The target was a bacterial Pleckstrin homology domain-containing protein from Planococcaceae.

Target sequence: MAHKIAYYQVERQIDFHFVQKREESTEYLHATPEGISCKRRRYSWEQLHDISYKPFSSGEGLLYLHTFQGMFSYRVKDNPQHFVNYVKEQVERN

Starting nanobody sequence: EVQLVESGGGLVQPGRSLTLSCAASGFNVFIGSVTWYRQAPGKQRELVAFISYSQIKYADSVKGRFTISRDNAKNSIYLQMNSLRPEDTALYYCAAEVELATPYGELKDYWGQGTQVTVSS

This is the structural model for those sequences.
């Protein structure tokens, strides 16, 4: 059973005049049998030791993946508690 | 801590190939986008190729001859240069947007020192 959560990602783009700019898009984190993945990175369940969420007053917030390589943050659009709970359960089984 | 290192330059005959690499070193860092530039003596610096996670672009002068690619596992970007011509002679260097694994996902720009490509008989 897959779980996913949307996050905002800023990416550098280049226009037809070769002027660089940053653009925001919506991307997704997926909890899979192998771990958490997105377009840019994969985190095995063995890499992950925790996940946490800090809400803003706006209803958005920061989701933190705590890995042995460091902490990775994702600006999430909606309350990710369902995703957080699922991931914590998976991490505890390792 | 974070270093951006180019390699692969050299002296080659016209029509030959070279592969340049642009690699980021350091703990918990990831290359996001890369721009390859080149500058020949007495000329303005020019963009050669650009790669991000969703986009690849080339200067018209190199389309069909140069190919940029990404290896996320090695934190490296490669520029394959085929059918090299004397006018490709230049100092080639990469500028990379590097993502730092911090609480807020910091993005910083780094520049390499360059690798010389010389195409001569």
């Amino acid at each position: 059973m897959a779980h996913k959560i949307a996050y905002y990602q800023v990416e550098r783009q280049i226009d037809f005049h070769f002027v660089q700019k940053r653009e925001e898009s919506t991307e997704y984190l997926h909890a899979t049998p192998e771990g958490i993945s997105c377009k840019r990175r994969r985190y095995s369940w063995e890499q992950l030791h925790d996940i946490s969420y800090k809400p803003f007053s706006s209803g958005e917030g920061l989701l933190y993946l705590h890995t042995f390589q460091g902490m990775f943050s994702y600006r999430v659009k909606d309350n990710p508690q369902h995703f957080v709970n699922y991931v914590k359960e998976q991490v505890e089984r390792n | 801590e974070v270093q951006l290192v180019e390699s692969g330059g050299g002296l080659v005959q016209p029509g030959r190939s070279l592969t340049l690499s642009c690699a980021a070193s350091g703990f918990n860092v990831f290359i996001g986008s890369v721009t390859w530039y080149r500058q020949a003596p007495g000329k303005q610096r020019e963009l050669v190729a650009f790669i991000s996670y969703s986009q690849i672009k080339y200067a018209d002068s190199v389309k069909g001859r140069f190919t940029i690619s990404r290896d996320n596992a090695k934190n490296s970007i490669y520029l394959q240069m085929n059918s090299l011509r004397p006018e490709d002679t230049a100092l080639y260097y990469c500028a990379a947007e590097v993502e730092l694994a911090t609480p807020y996902g910091e993005l910083k720009d780094y520049w390499g020192q360059g690798t010389q490509v010389t195409v001569s008989s």

All structures and outcomes here were computed rather than measured, with each edit judged by how a structure prediction model scored the interface.

## Candidate 1: T35S+Y104Q

T35S+Y104Q was predicted to be severely damaging. In the starting nanobody, T35 in CDR1 hydrogen-bonded to the target's Q20, and Y104 in CDR3 rested against the target's L62. Serine kept a hydroxyl but lacked threonine's methyl group, while glutamine removed an aromatic surface suited to leucine. Either loss may have mattered, but the candidate could not be placed reliably on the target. The starting design remained the parent sequence.

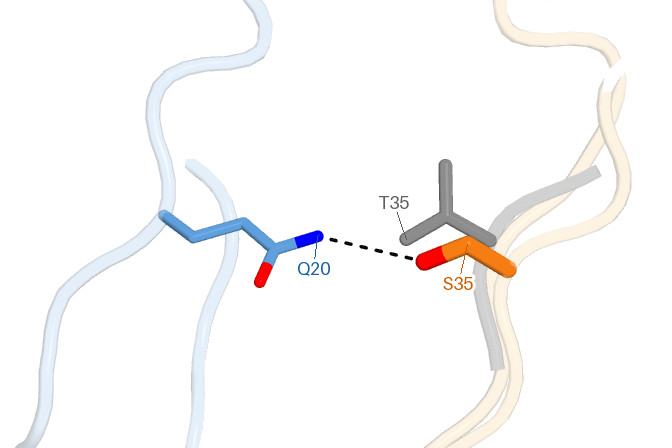
T35S beside the target's Q20, with the old side chain in gray, the new one in orange and the target residue in blue. Here and below, any dashes link polar atoms that lie close in one sampled model; a bond that most other predictions lack is treated as absent in the text.

## Candidate 2: F30L+S33D

Computed binding went down sharply with the CDR1 pair F30L+S33D, and both edits were dropped. F30 had lain against the target's R41 and F72, whereas S33 only grazed its R12. An aspartate near arginine might look attractive, but no dependable binding arrangement emerged to show such a pairing, or to tell which edit did the harm.

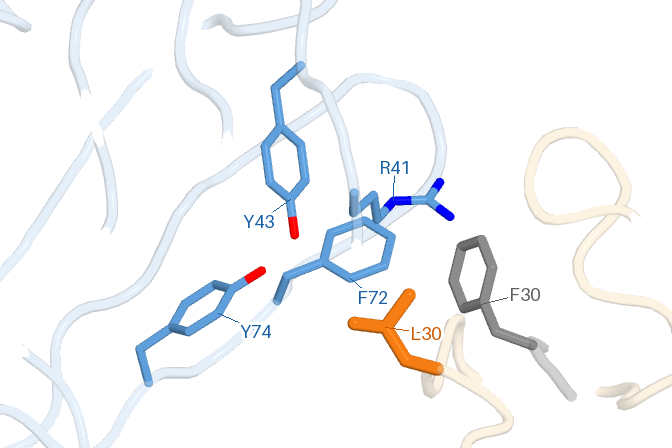
F30L with the target's R41, Y43, F72 and Y74.

## Candidate 3: E97D

E97D, in CDR3, was expected to enhance affinity. The glutamate had packed against the target's R12 and formed salt bridges with its R12 and R22. Aspartate, one methylene shorter, gave up the packing but kept both bridges, suggesting that charge mattered more than reach. Elsewhere, the binder's K57 gained contact with the target's F16, while binder residues F27 and N28 stopped packing against the target's Q69. This candidate became the parent sequence.

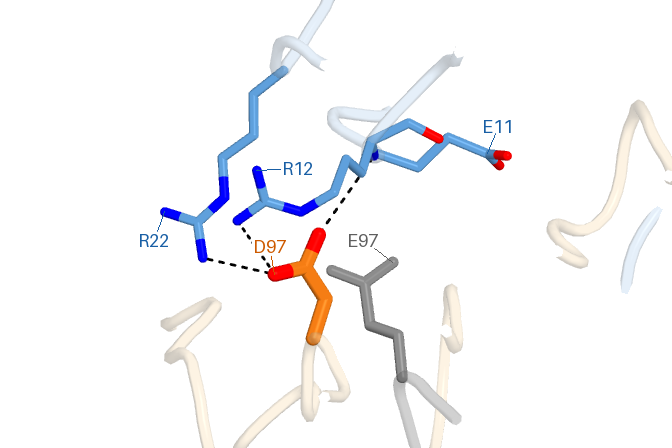
E97D near the target's E11, R12 and R22.

## Candidate 4: S33Y+Y53Q

S33Y+Y53Q was far inferior by the score and was discarded. Y53 in CDR2 had leaned on the target's R40 and hydrogen-bonded through its backbone to the target's E11. S33 had scarcely reached the target's R12. Crowding at position 33 or loss of the ring at 53 could be responsible, although the modelled complex was too uncertain to show either.

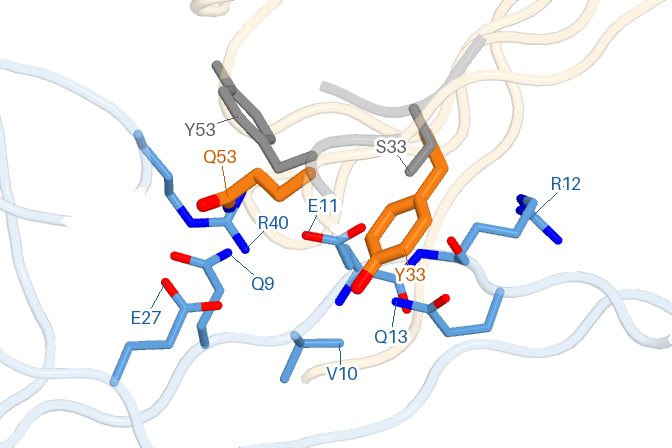
S33Y+Y53Q laid onto the parent sequence's pose, among target residues including E11, R12 and R40.

## Candidate 5: K108D

The CDR3 edit K108D was predicted to diminish binding greatly. K108 had only marginal contact with the target's R22, and reversing its charge might have seemed a good match for that arginine. Instead, the nanobody had no convincing placement on the target. The contacts did not explain so large a loss, and lysine was retained.

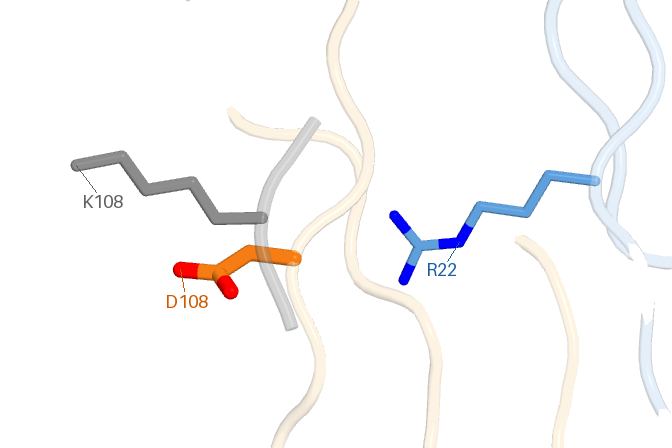
K108D and the target's R22.

## Candidate 6: K108G

With K108G, computed binding went down, so the parent sequence stood. Glycine, like lysine, hardly met the target's R22, and a new hydrogen bond from the backbone of the binder's T102 to the target's S73 brought no net benefit. Since both replacements fared poorly, K108 may have supported the shape of CDR3, a role that target contacts would not reveal.

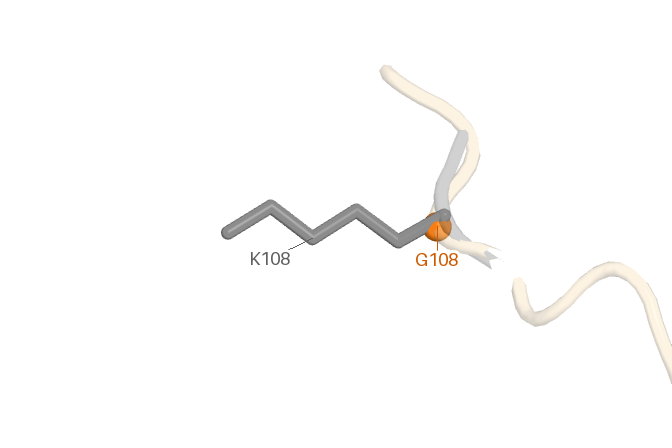
K108G, with the old binder laid onto the new pose and no target residue near enough to draw.

## Candidate 7: P103Y

P103Y was inferior by the score and was not kept. This CDR3 proline had lightly brushed the target's F56, L62 and Y64. Tyrosine, despite its size, only skimmed the target's S73, while the neighbouring binder residue Y104 gained packing against the target's R75. Proline restricts the backbone, so its value may have lain in shaping the loop.

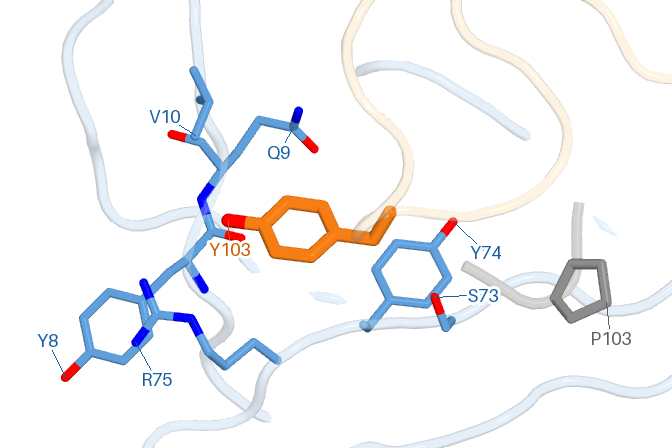
P103Y near the target's S73, Y74 and R75, with the old binder laid onto the new pose.

## Candidate 8: F30V

F30V was expected to reduce affinity. The CDR1 phenylalanine had packed against the target's F72, but valine made only glancing contact with the target's F72 and R41. The binder's K57 also lost its contact with the target's F16. Valine probably surrendered aromatic packing without offering another interaction in return, and the edit was set aside.

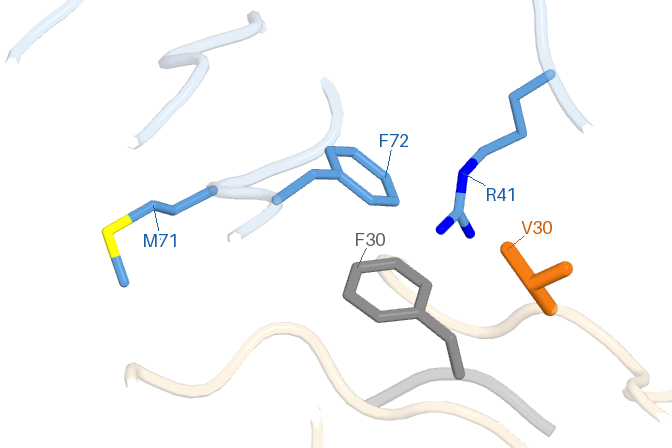
F30V beside the target's R41, M71 and F72.

## Candidate 9: F30D+V34A

Computed binding went up with F30D+V34A, both in CDR1. Aspartate preserved contact with the target's F72 and added a salt bridge to its R41, a charge pairing that neither phenylalanine nor valine could supply. Position 34 had no consistent target contact before or after.

The binder's F27 and L107 also gained packing against the target's Q69 and R12, respectively, while the binder's T35 lost its hydrogen bond to the target's Q20. The new bridge was a plausible source of the gain, though an indirect effect of V34A could not be excluded. Both edits entered the parent sequence.

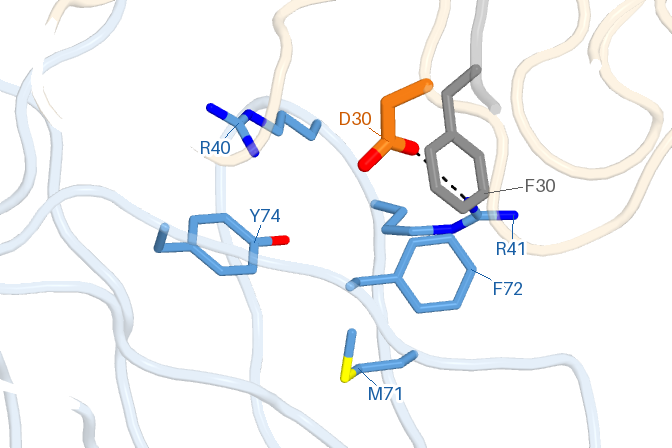
F30D among the target's R40, R41, M71, F72 and Y74.

## Candidate 10: N28G+K57I

N28G+K57I was predicted to be tolerated, leaving binding about level. N28 in CDR1 had lain along the target's G70, M71 and F72, hydrogen-bonding to the M71 backbone. Glycine instead made a backbone-to-backbone hydrogen bond with the target's Q69. In CDR2, isoleucine kept lysine's contacts with the target's I14 and F18, but not F16. Binder residues S52, Y53 and Y104 also lost interactions. The edits may each have been neutral or may have offset one another, and the parent sequence was unchanged.

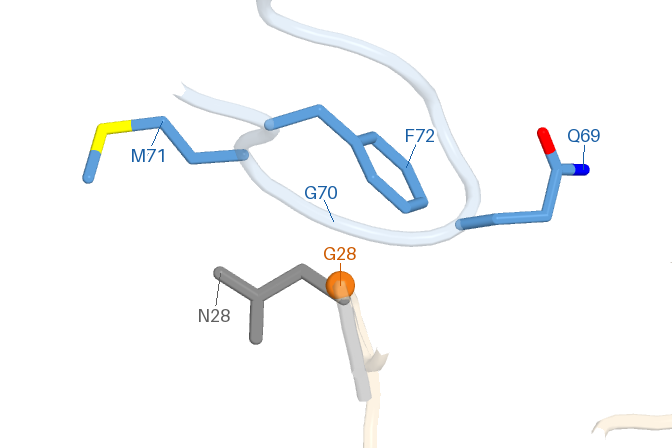
N28G alongside the target's Q69, G70, M71 and F72.

## Candidate 11: S33D+Y53F

S33D+Y53F was expected to reduce affinity substantially and was rejected. Where serine had just brushed the target's R12, aspartate pressed against E11 and R12 and hydrogen-bonded to the R12 backbone. F53 kept tyrosine's backbone hydrogen bond to the target's E11 and its packing against K39 and R40, but no longer packed against Q9 or E11.

The nanobody shifted on the target, exchanging other contacts too. An acid placed beside the target's acidic E11 may have been unfavorable. Crowding was another possibility, since every candidate that enlarged S33 did badly, though always alongside a second edit.

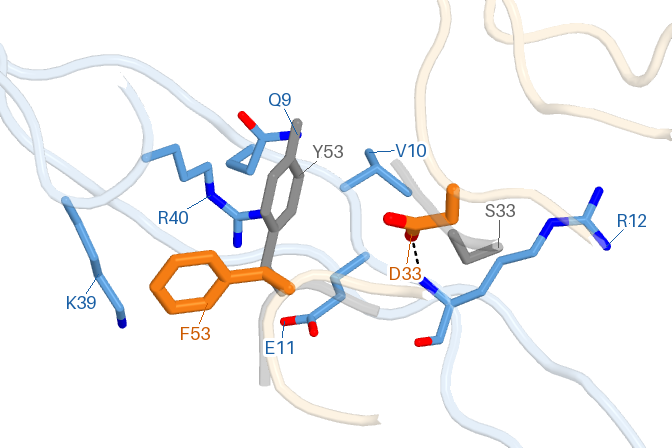
S33D+Y53F with the target's Q9, V10, E11, R12, K39 and R40.

## Candidate 12: N28G+Y53F

The combination N28G+Y53F was predicted to boost binding. G28 again traded asparagine's contacts for a backbone hydrogen bond with the target's Q69. This time F53 kept tyrosine's packing against the target's Q9, E11, K39 and R40, suggesting that the ring sufficed without its hydroxyl. Its backbone hydrogen bond to E11 disappeared, as did a salt bridge from the binder's E99 to the target's R40.

These contacts did not readily explain the gain, and neither edit was tested alone. Both were carried forward, although each had appeared earlier in a pair that was not kept.

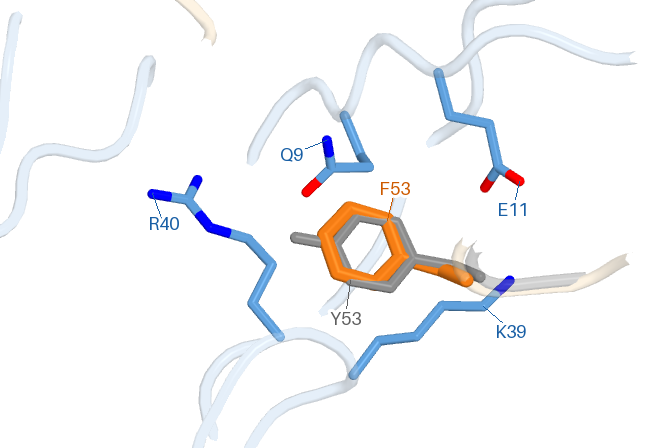
Y53F against the target's Q9, E11, K39 and R40.

## Candidate 13: T35I+Y58F

By the score, T35I+Y58F was inferior to the new parent sequence and was dropped. Before and after, position 35 in CDR1 made only faint contact with the target's Q20, as did position 58 in CDR2 with its F18. Each edit removed a hydroxyl, and the effect may have been indirect. In CDR3, E99 lost its salt bridge to the target's R75 and L107 its packing against the target's R12, although P103 gained a backbone hydrogen bond to that same R75.

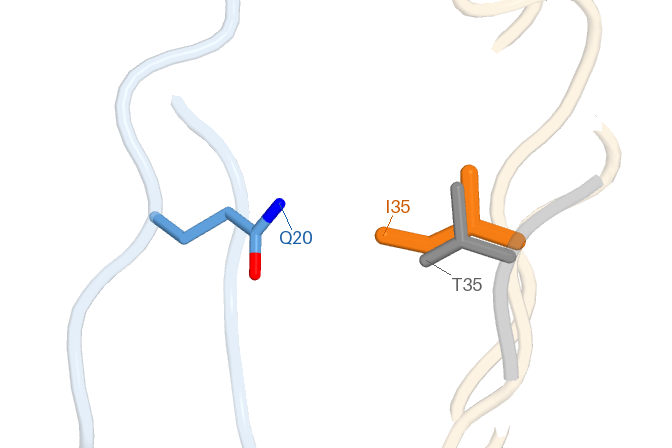
T35I near the target's Q20.

## Candidate 14: D30Y+D97E

Computed binding fell steeply with D30Y+D97E. D30 had by now formed salt bridges with the target's R40 and R41, and tyrosine, though it packed against R41 and F72, could not replace that charge. E97 kept the bridge to the target's R12 and added one to R22. The binder's V29 lost its backbone hydrogen bond to the target's R41, and the binder's F53 drew away from the target's Q9 and E11.

Losing the CDR1 acid was a likely cause, but D97E also reversed an earlier favorable edit. Both aspartates stayed.

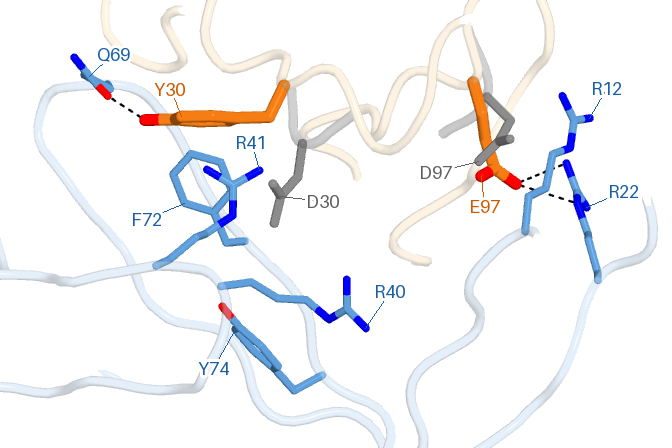
D30Y+D97E with target residues including R12, R22, R40, R41 and F72.

## Candidate 15: D109Y

D109Y was predicted to be damaging and was not adopted. This CDR3 edit replaced a salt bridge to the target's R12 with packing against the same residue. New contacts appeared around the target's R12 and Q20, but in CDR2, S52 and S54 lost hydrogen bonds to the target's E11, and Q55 stopped packing against its I14. A neutral ring seemed a poorer partner for this arginine than a carboxylate.

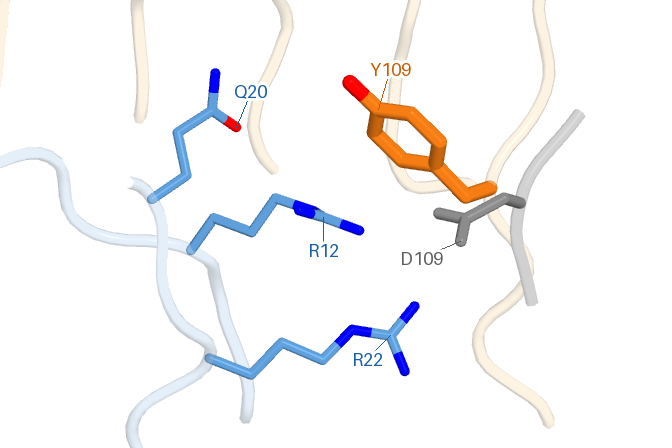
D109Y beside the target's R12, Q20 and R22.

## Candidate 16: L107K

L107K was predicted to diminish binding markedly. The CDR3 leucine had nestled against the target's V10 and R12. Lysine hydrogen-bonded to the target's Q9 and V10 backbone, but brought a positive charge close to its R40. The salt bridge from the binder's D97 to the target's R12 was also lost. Repulsion and lost nonpolar packing probably outweighed the new hydrogen bonds, and leucine was kept.

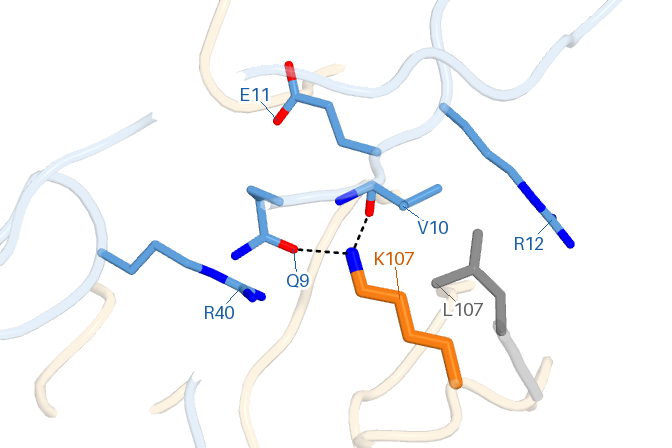
L107K among the target's Q9, V10, E11, R12 and R40.

## Candidate 17: G105W+D109R

The CDR3 pair G105W+D109R proved far inferior by the score and was discarded. Tryptophan retained glycine's backbone hydrogen bond to the target's R22 and added packing against its V10 and R75. Arginine at 109 hydrogen-bonded to the target's Q20, but set a like charge beside R12, where a salt bridge had been. The binder's E99 and L107 also lost their respective interactions with the target's R75 and R12. Charge reversal was a reasonable suspect given D109Y, though tryptophan's bulk may have contributed.

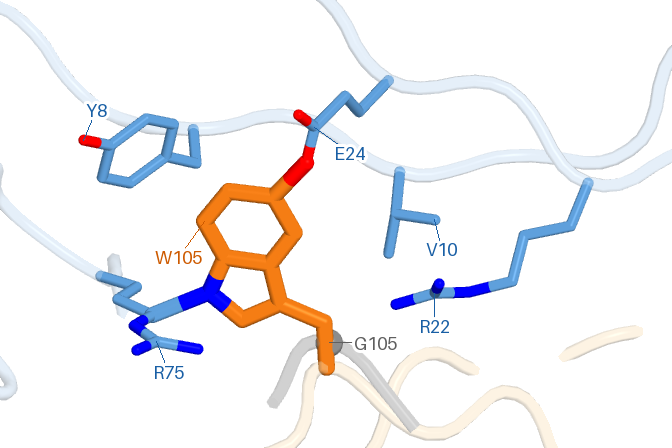
G105W with the target's Y8, V10, R22, E24 and R75.

## Candidate 18: F53L+L107I

F53L+L107I was expected to reduce affinity, and the parent sequence was retained. L53 contacted the same target residues as phenylalanine and regained the backbone hydrogen bond to the target's E11. I107 still met the target's V10 but no longer packed against R12. Despite gains elsewhere, CDR3 residues E99, P103 and G105 lost interactions with the target's R75, F56 and R22, respectively. Isoleucine's branching near the backbone may have unsettled the loop, but this could not be separated from losing the ring at 53.

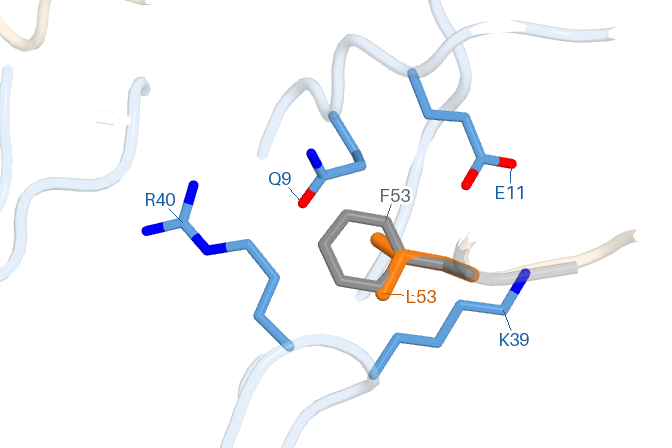
F53L near the target's Q9, E11, K39 and R40.

## The resulting design

Candidate 12 was the best overall, carrying N28G+F30D+V34A+Y53F+E97D. It was far superior to the starting nanobody by the score, and its interface was predicted with moderate confidence.

Final sequence: EVQLVESGGGLVQPGRSLTLSCAASGFGVDIGSATWYRQAPGKQRELVAFISFSQIKYADSVKGRFTISRDNAKNSIYLQMNSLRPEDTALYYCAADVELATPYGELKDYWGQGTQVTVSS

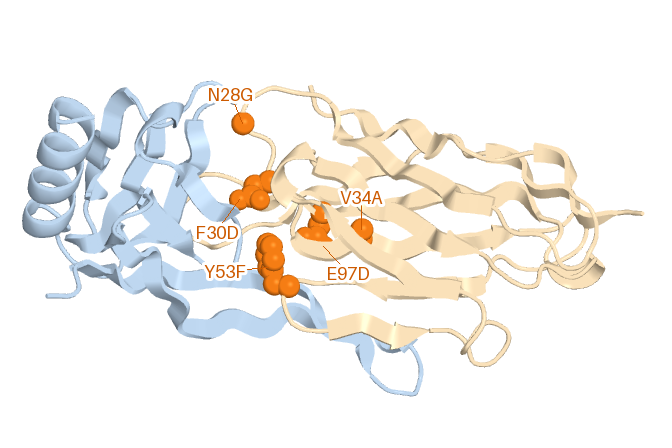
The whole final complex, with the target in pale blue, the binder in pale orange and the side chains that differ from the start as orange spheres.

## What the predictions favored

The predictions favored acidic binder residues facing the target's arginines: D30 against R40 and R41, D97 and D109 against R12, and E99 against R75. Single edits supported aspartate over glutamate at 97 and over tyrosine at 109. The evidence at 30 was less direct, because aspartate arrived together with V34A.

Around these charges, the preferred binder had leucine at 107 against the target's V10 and R12, and an aromatic ring at 53 against its Q9, E11, K39 and R40. The binder's F50, S52, S54 and Q55, never edited, supplied packing and hydrogen bonds along the target strand from E11 to I14. Binder glycines 28 and 105 made backbone hydrogen bonds to the target's Q69 and R22, respectively.

The predictions argued against positive charge at binder positions 107 and 109, valine at 30, and the replacements tried for P103 and K108, however slight their contacts looked. Enlarging S33 or altering T35 also appeared risky, although those edits were only ever assessed in pairs.